# Antibody Fv mutations at the interface with a DUF3303 protein

The target was a DUF3303 domain-containing protein from the Rhizobium/Agrobacterium group.

Target sequence: MPGTFATLYIFAFDLDDRDQAVQAFAPRVAASKAAAIEEARHLEGRHAGVVVWRREGDPVVGEEGEPEVVFSVGRVGDFA

Starting antibody Fv: VH: QVQLQESGPGLVKPSETLSLTCTVSGGSMRNSKLSWIRQPPGKGLEWIGYIFGSGVTGYNPSLRSRVTISVDTSKNQFSLKLSSVTAADTAVYYCAREHFSFRSYPNGMGIWGQGTMVTVSS VL: DIQMTQSPSSLSASVGDRVTITCQASQDIYKNLNWYQQKPGKAPKLLIYDAKKLQTGVPSRFSGSGSGTDFTFTISSLQPEDIATYYCQQYYRSPTTFGLGTKVDIK

The predicted pose of the binder on its target:
């Protein structure tokens, strides 16, 4: 278990009645970067925005770095 | 301050490959959408494609068969290769960056290079 | 591809005038639209993003509005340094596309 691992999340955003970007669903975890990108591209055009982000973690120390945006398209809101 | 600078040959012969590099200074390419845009003399802007710092690419369908964009994170650079050029590819070529932070997602190309003129001529 | 039709292609106005430029998308792009200023010999500069949000450091005389397919860019009081070509850009779907530009001159 030494070393780091990364988790890929897929977010989709829709606009509410006030034109604010809000999450369309709970973030999805992807099995791989390729799978995340494939799913994100399928979501493109069905939502106002889509983002894939990656968080690295070290399971030994429990520290997590700043998320990295791997891919995005369209209108993206806050996440965290 | 993050800055972008295009570099590469200003003259390319027809049928050859146009090759440009954009160097990012004053910051990393992490959390960045890095784009190539061109502008023929006296004309408007045409998006060529992007690459994220993660390596994910997307290309304009009108150019997709001839375009490769790549990133070299060790040099903090990303590049454009456009194959089989003709006079129609004569333009100023710009690189541009859209940056994201954890809690801020401005949706636009906020930083541009100064541009480099590439002429395709025999 | 989403086409962006920008109007007018050029205009001349006096210092202090209100200037309005429009951009129409060929399909609904929500508010996924940016405005750029390009002065001769220079790279474009982002002024407005997400249809109406002012980029940091941009003077408040610049503004944007609209959603869906119809968008407006306004300079409330034209200044001499505003001589430039202005472009709209949609980022709703790939490929991102630009309007053909509006050249703004001073009379």
């Amino acid at each position: 278990m030494p070393g780091t691992f990364a988790t890929l999340y897929i977010f989709a955003f829709d606009l509410d009645d006030r034109d604010q970007a809000v999450q369309a669903f709970a973030p999805r975890v992807a099995a791989s970067k390729a799978a995340a990108i494939e799913e994100a591209r399928h979501l493109e055009g069905r939502h106002a925005g889509v983002v894939v982000w990656r968080r690295e973690g070290d399971p030994v120390v429990g520290e997590e770095g700043e998320p990295e945006v791997v891919f995005s398209v369209g209108r993206v809101g806050d996440f965290a | 301050q993050v800055q972008l600078q295009e570099s590469g040959p200003g003259l390319v012969k027809p049928s050859e490959t146009l090759s440009l590099t954009c160097t990012v200074s004053g910051g990393s390419m992490r959390n960045s959408k890095l784009s190539w845009i061109r502008q023929p003399p006296g004309k408007g802007l045409e998006w060529i494609g992007y690459i994220f710092g993660s390596g994910v690419t997307g290309y304009n369908p009108s150019l997709r068969s001839r375009v490769t964009i790549s990133v070299d994170t060790s040099k903090n650079q990303f590049s454009l290769k456009l194959s089989s050029v003709t006079a129609a590819d004569t333009a100023v070529y710009y690189c541009a960056r859209e940056h994201f932070s954890f809690r801020s997602y401005p949706n636009g190309m906020g930083i541009w290079g100064q541009g480099t003129m590439v002429t395709v001529s025999s | 591809d989403i086409q962006m039709t920008q109007s007018p292609s050029s205009l001349s106005a006096s210092v202090g005038d209100r200037v309005t430029i429009t951009c129409q998308a060929s399909q609904d792009i929500y508010k996924n639209l940016n405005w750029y200023q390009q002065k001769p010999g220079k790279a474009p500069k982002l002024l407005i993003y997400d249809a109406k949000k002012l980029q940091t450091g941009v003077p408040s005389r610049f503004s944007g509005s609209g959603s869906g397919t119809d968008f407006t860019f306004t300079i409330s009081s034209l200044q001499p340094e505003d001589i430039a070509t202005y472009y709209c850009q949609q980022y709703y779907r790939s490929p991102t596309t630009f309007g053909l530009g509006t050249k703004v001159d001073i009379k």

The site centred on a largely hydrophobic target strand, Glu68 to Val73, with a nearby helix and loops bearing charged residues. Numbering is sequential along each chain, and residues without a heavy-chain or light-chain label belong to the target. All structures and outcomes were computer predictions, with binding judged by how a model scored the interface. Each mutant was built on the running best and compared with it.

## The central strand and the light-chain contacts

The first mutant combined heavy-chain Phe52→Ile with light-chain Asp50→Glu. The phenylalanine had rested against Val70, Phe71 and Ser72, and the aspartate had formed a salt bridge with Arg75. It scored far below the starting design, which remained the running best. No reliable pose emerged to show which mutation was responsible.

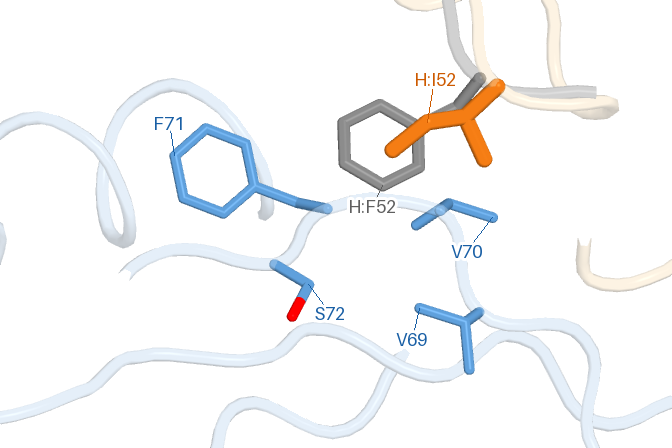
Heavy-chain Phe52→Ile beside Val70, Phe71 and Ser72, with the old side chain gray, the new one orange and target residues blue. Throughout, dashed lines are the polar contacts of just the one model drawn; the description keeps to bonds found in a majority of the models.

Heavy-chain Gly53→Ala and light-chain Asn32→Asp altered a glycine that grazed Glu68 and an asparagine that hydrogen-bonded to the Ala48 backbone and touched Arg75. The score fell far below the running best, and the complex could not be modelled with confidence.

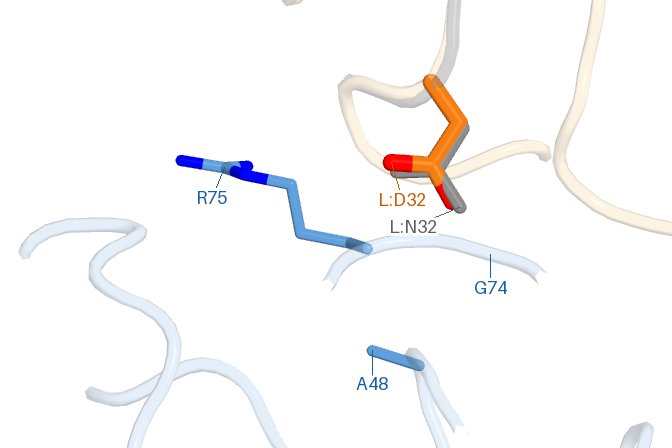
Light-chain Asn32→Asp near Ala48, Gly74 and Arg75, overlaid on the earlier pose.

Heavy-chain Phe100→Leu and light-chain Tyr30→Val removed rings lying against Val69 and Leu15, respectively. This mutant scored above the running best, and both mutations were kept. The smaller residues retained those contacts, while heavy-chain Phe102 reached Phe79 and light-chain Tyr92 settled against Gly45. Less bulk may have allowed a closer fit.

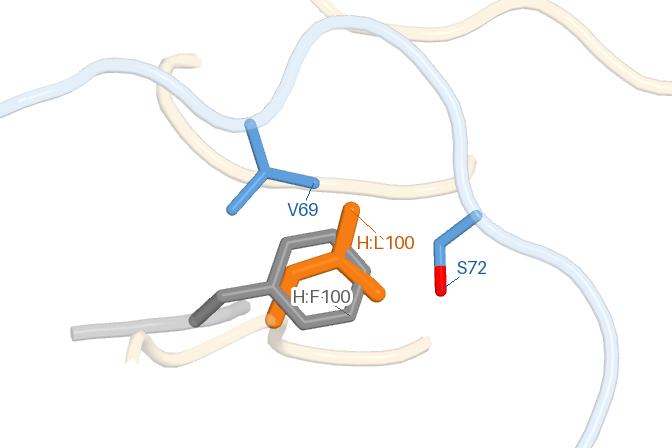
Heavy-chain Phe100→Leu beside Val69 and Ser72.

Light-chain Val30→Leu, at the Leu15 contact, was paired with light-chain Asn32→Arg, at the Ala48 hydrogen bond. The pair scored below the running best. Leucine still touched Leu15, but arginine bonded to the Gly74 backbone instead of Ala48 and lay close to Arg75, which probably repelled it.

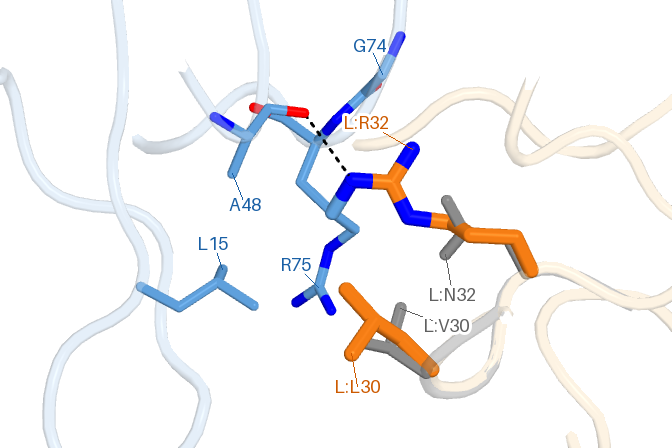
Light-chain Asn32→Arg and Val30→Leu near Leu15, Ala48 and Arg75, with the old binder overlaid on the new pose.

Heavy-chain Ser54→Leu and light-chain Arg93→Ser replaced a serine hydrogen-bonded to the Val70 backbone and an arginine resting on Glu44. The result was far below the running best. Leucine kept a main-chain bond to Lys33 but had no hydroxyl for Val70, and the new serine only brushed Glu44 and Val73. Either loss could have mattered.

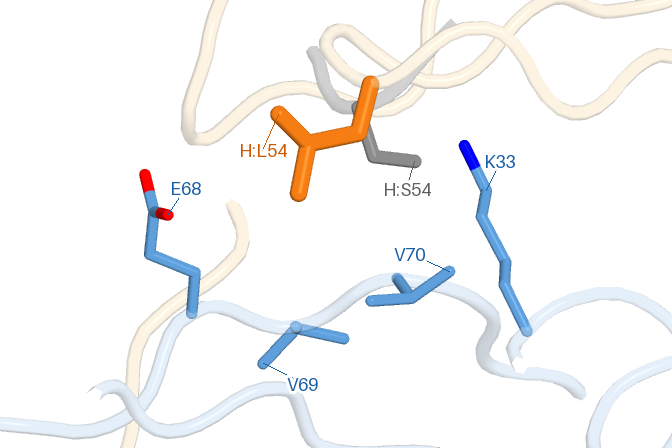
Heavy-chain Ser54→Leu among Lys33, Glu68 and Val70.

Heavy-chain Asn107→Ser and light-chain Val30→Leu changed residues touching Arg75 and Leu15, respectively. The mutant scored about level with the running best and was not retained. Serine made little contact, and leucine lay against Ala48. Tolerance of this leucine suggested that light-chain Arg32 had caused the earlier decline.

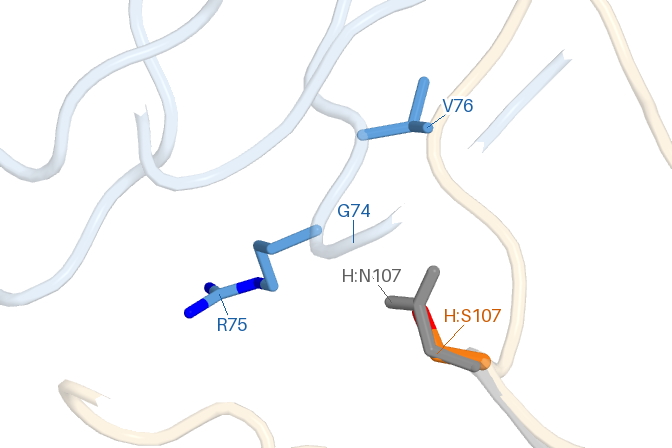
Heavy-chain Asn107→Ser near Gly74, Arg75 and Val76.

Light-chain Lys31→Ile came with light-chain Tyr92→Phe. The lysine had formed a salt bridge with Asp19, and the tyrosine a hydrogen bond with the Gly45 backbone. Together they scored below the running best. Isoleucine touched Arg75 and phenylalanine had no stable contact, so the two missing polar interactions were the likely cost.

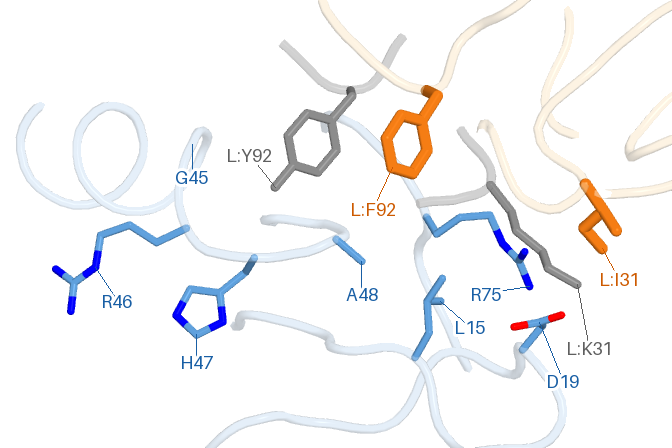
Light-chain Tyr92→Phe and Lys31→Ile with Asp19, Gly45 and Arg75.

## The heavy-chain loops and the pocket of contacts around Ala48

Heavy-chain Val56→Ile enlarged a residue on Ile37, while heavy-chain Phe102→Val removed a ring spanning Trp53, Glu66 to Val69, and Phe79. The score dropped below the running best. Isoleucine added contact with Lys33, but valine reached only Trp53 and Pro67, probably too small to cover this broad patch.

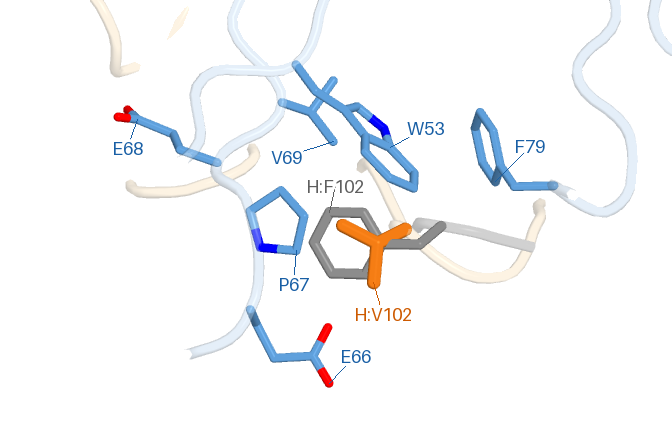
Heavy-chain Phe102→Val near Trp53, Pro67, Val69 and Phe79.

Heavy-chain Ser54→Gln and Ser104→Gly replaced the serine bonded to Val70 and another whose main chain bonded to Asp78. This mutant scored far below the running best. Both bonds disappeared, although glutamine found a new one with Glu68. Like leucine, it seemed a poor substitute for a short hydroxyl beside the strand.

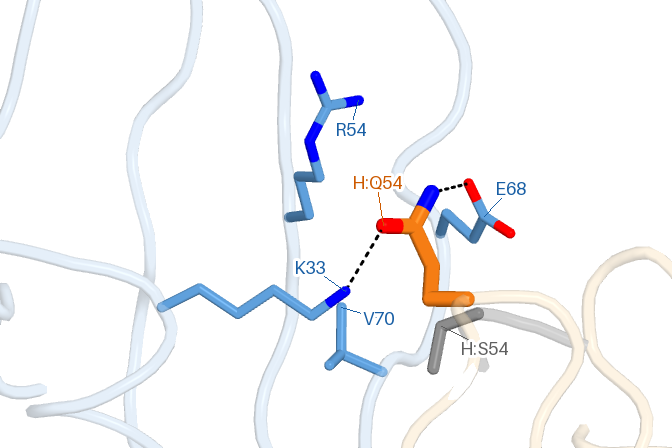
Heavy-chain Ser54→Gln near Lys33, Glu68 and Val70.

Heavy-chain Ser101→Met changed a residue that skimmed Val69, Val76 and Phe79, and light-chain Asn32→Phe changed the partner of Ala48. The combination came in below the running best. Methionine found no lasting contact. Phenylalanine lay against Ala48, Gly74 and Arg75 without the hydrogen bond, again suggesting that the amide mattered.

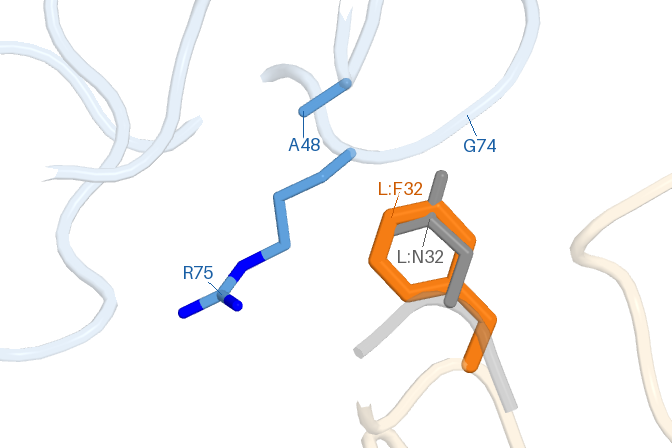
Light-chain Asn32→Phe beside Ala48, Gly74 and Arg75.

Light-chain Val30→Arg and Pro95→Thr replaced the valine on Leu15 and a proline with no consistent target contact. Scoring above the running best, this mutant took its place. Arginine lay against Ala48, while threonine stayed clear of the target. Nearby, light-chain Arg93 gained a salt bridge with Glu44 and light-chain Ser94 reached Phe71, perhaps because removing proline let that loop adjust.

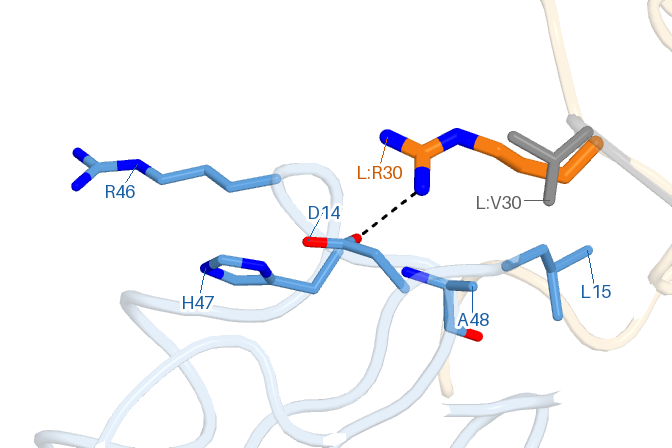
Light-chain Val30→Arg near Asp14, Leu15 and Ala48.

## The Val69 to Phe71 surface and its flanks

Heavy-chain Phe52→Leu removed the ring covering Val70 to Ser72, and light-chain Thr96→Leu changed a residue without a steady partner. The mutant scored far below the running best. Heavy-chain Leu52 touched only Phe71, and the other leucine gained nothing. Reduced strand coverage was a plausible cause, though the light chain also lost bonds to Gly74 and Glu44.

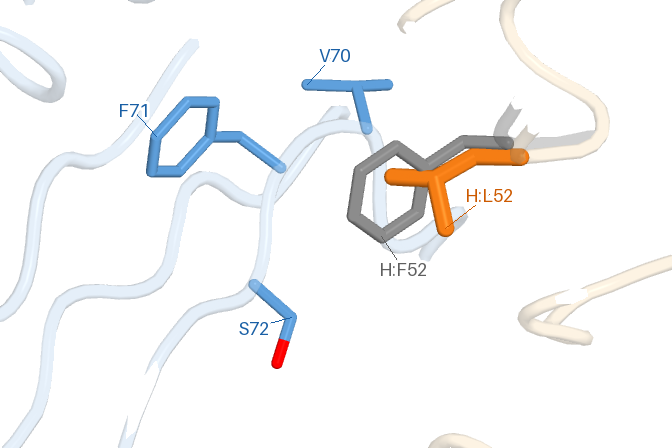
Heavy-chain Phe52→Leu beside Val70, Phe71 and Ser72.

Heavy-chain Tyr50→Phe and Leu100→Pro altered a tyrosine in faint contact with Arg41 and Phe71 and the leucine on Val69. The score rose above the running best, and both were carried forward. The new phenylalanine settled against Phe71, proline kept the Val69 contact, and heavy-chain Arg103 paired with Glu66, although heavy-chain Phe102 lost some packing. A less polar ring and a stiffer loop may both have suited the strand.

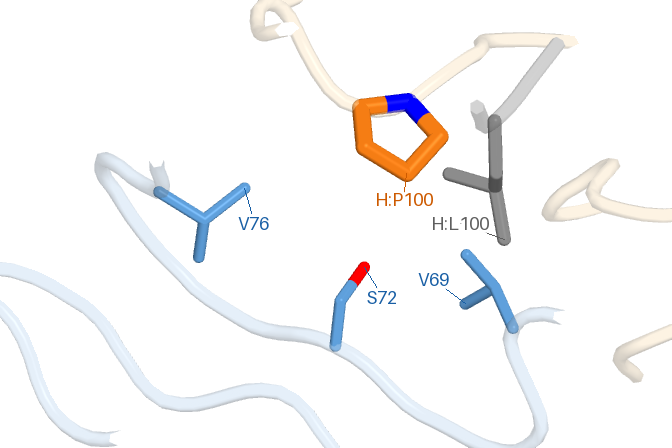
Heavy-chain Leu100→Pro near Val69, Ser72 and Val76.

Heavy-chain Phe52→Leu was next combined with heavy-chain Asn107→Arg. The ring now spanned Val69 to Ser72, whereas the asparagine only grazed Gly74 and Arg75. This pair fell far below the running best, with no dependable pose from which to read a cause.

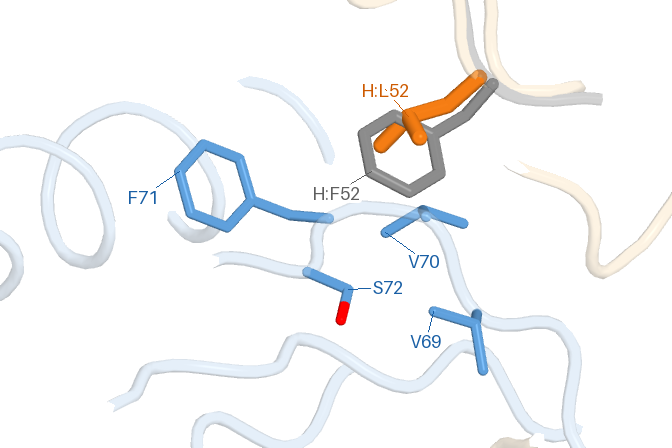
Heavy-chain Phe52→Leu with the strand from Val69 to Ser72.

Another mutant joined heavy-chain Phe52→Leu, on the same strand, with heavy-chain Pro100→Leu, at the Val69 contact. It scored far below the running best, and its placement was uncertain. Because earlier running bests had carried heavy-chain Leu100, loss of the ring was the likelier cause.

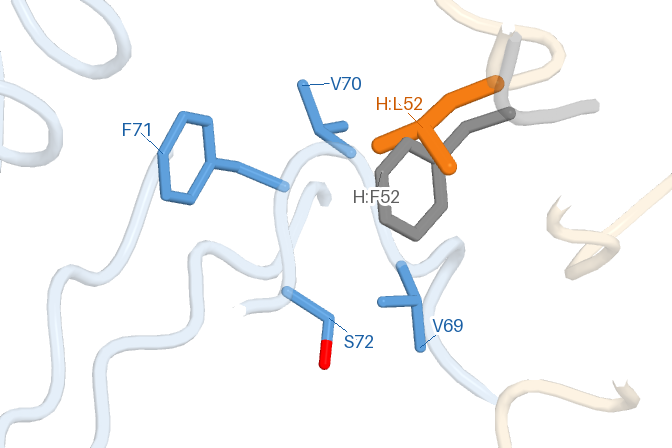
Heavy-chain Phe52→Leu near Val69, Val70, Phe71 and Ser72.

Heavy-chain Gly53→Ser and Asn107→Arg replaced a glycine with no regular contact and the asparagine skimming Gly74 and Arg75. The score landed far below the running best. Serine just reached Glu68, and arginine found no stable partner. These contacts did not explain so large a drop, though the glycine may have permitted a necessary loop shape.

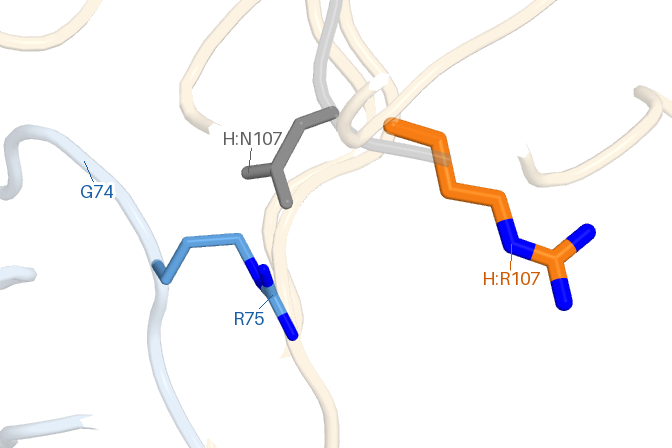
Heavy-chain Asn107→Arg near Gly74 and Arg75.

Heavy-chain Arg30→Val and Phe52→Pro removed an arginine that bonded to the Glu66 backbone and touched Glu68, along with the ring over Val69 to Ser72. The mutant scored far below the running best and yielded no trustworthy pose. Proline may have distorted the loop as well as uncovering the strand, but the mutations were not separated.

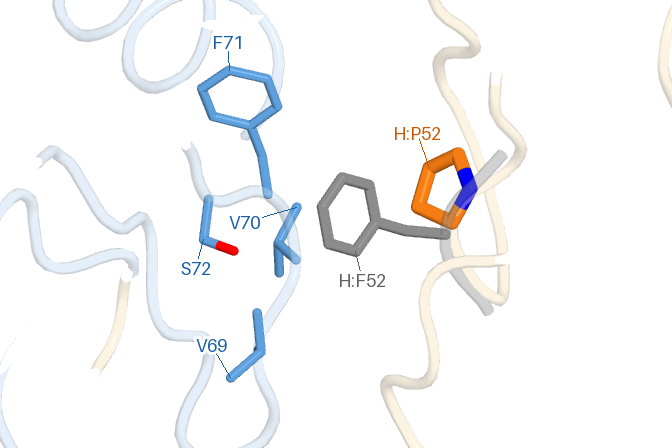
Heavy-chain Phe52→Pro beside Val69 to Ser72, overlaid on the earlier pose.

Heavy-chain Pro100→Tyr was paired with light-chain Arg30→Trp. The proline had touched Val69, and the arginine by now formed a salt bridge with Asp14 and a hydrogen bond with the Arg46 backbone. They scored far below the running best. Tyrosine contacted Val69 and Ser72, and tryptophan contacted Asp14, Leu15 and Ala48 without either polar bond. Salt bridges to Glu66 and from light-chain Lys53 to Asp19 also vanished, suggesting that the bulky rings disturbed the fit.

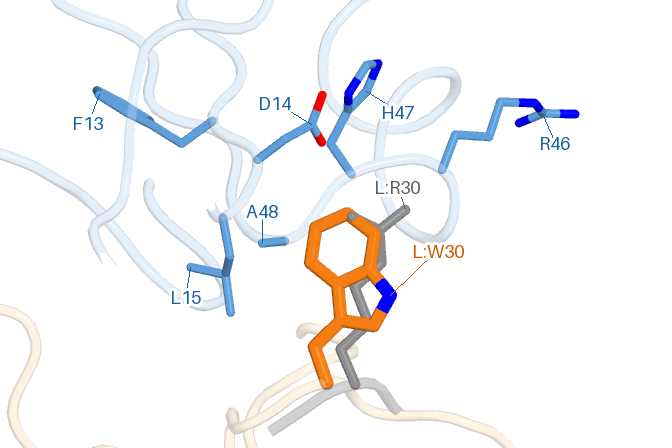
Light-chain Arg30→Trp among Asp14, Leu15, Arg46 and Ala48.

## The whole interface

The overall best design carried heavy-chain Tyr50→Phe and Phe100→Pro with light-chain Tyr30→Arg and Pro95→Thr. It scored far above the start, and its interface was predicted with confidence.

Final antibody Fv: VH: QVQLQESGPGLVKPSETLSLTCTVSGGSMRNSKLSWIRQPPGKGLEWIGFIFGSGVTGYNPSLRSRVTISVDTSKNQFSLKLSSVTAADTAVYYCAREHPSFRSYPNGMGIWGQGTMVTVSS VL: DIQMTQSPSSLSASVGDRVTITCQASQDIRKNLNWYQQKPGKAPKLLIYDAKKLQTGVPSRFSGSGSGTDFTFTISSLQPEDIATYYCQQYYRSTTTFGLGTKVDIK

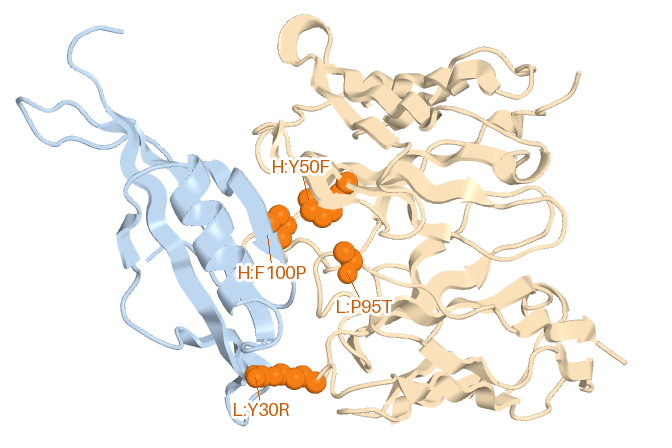
The whole final complex, with the target pale blue, the binder pale orange and side chains differing from the start as orange spheres.

The predictions favored hydrophobic cover over the central strand. Heavy-chain Phe52 spanned Val69 to Ser72, and every mutant lacking it scored far below the running best, though each carried a second mutation. Heavy-chain Phe50, Val56 and Phe102 extended that cover, and designs with proline or leucine at heavy-chain position 100 fared better than those with an aromatic residue.

Around this core, the predictions favored short polar side chains bonded to the target backbone, heavy-chain Ser54 at Val70 and light-chain Asn32 at Ala48, together with light-chain Tyr92 at Gly45. Complementary charges lined the rim: light-chain Arg30 at Asp14, light-chain Lys31 at Asp19, light-chain Asp50 at Arg75, and heavy-chain Arg103 at Glu66 and Asp78. Within the limits of paired mutations, the predictions disfavored replacing heavy-chain Gly53, shrinking the central aromatic residues, adding positive charge beside Arg75, and trading backbone hydrogen bonds for bulk.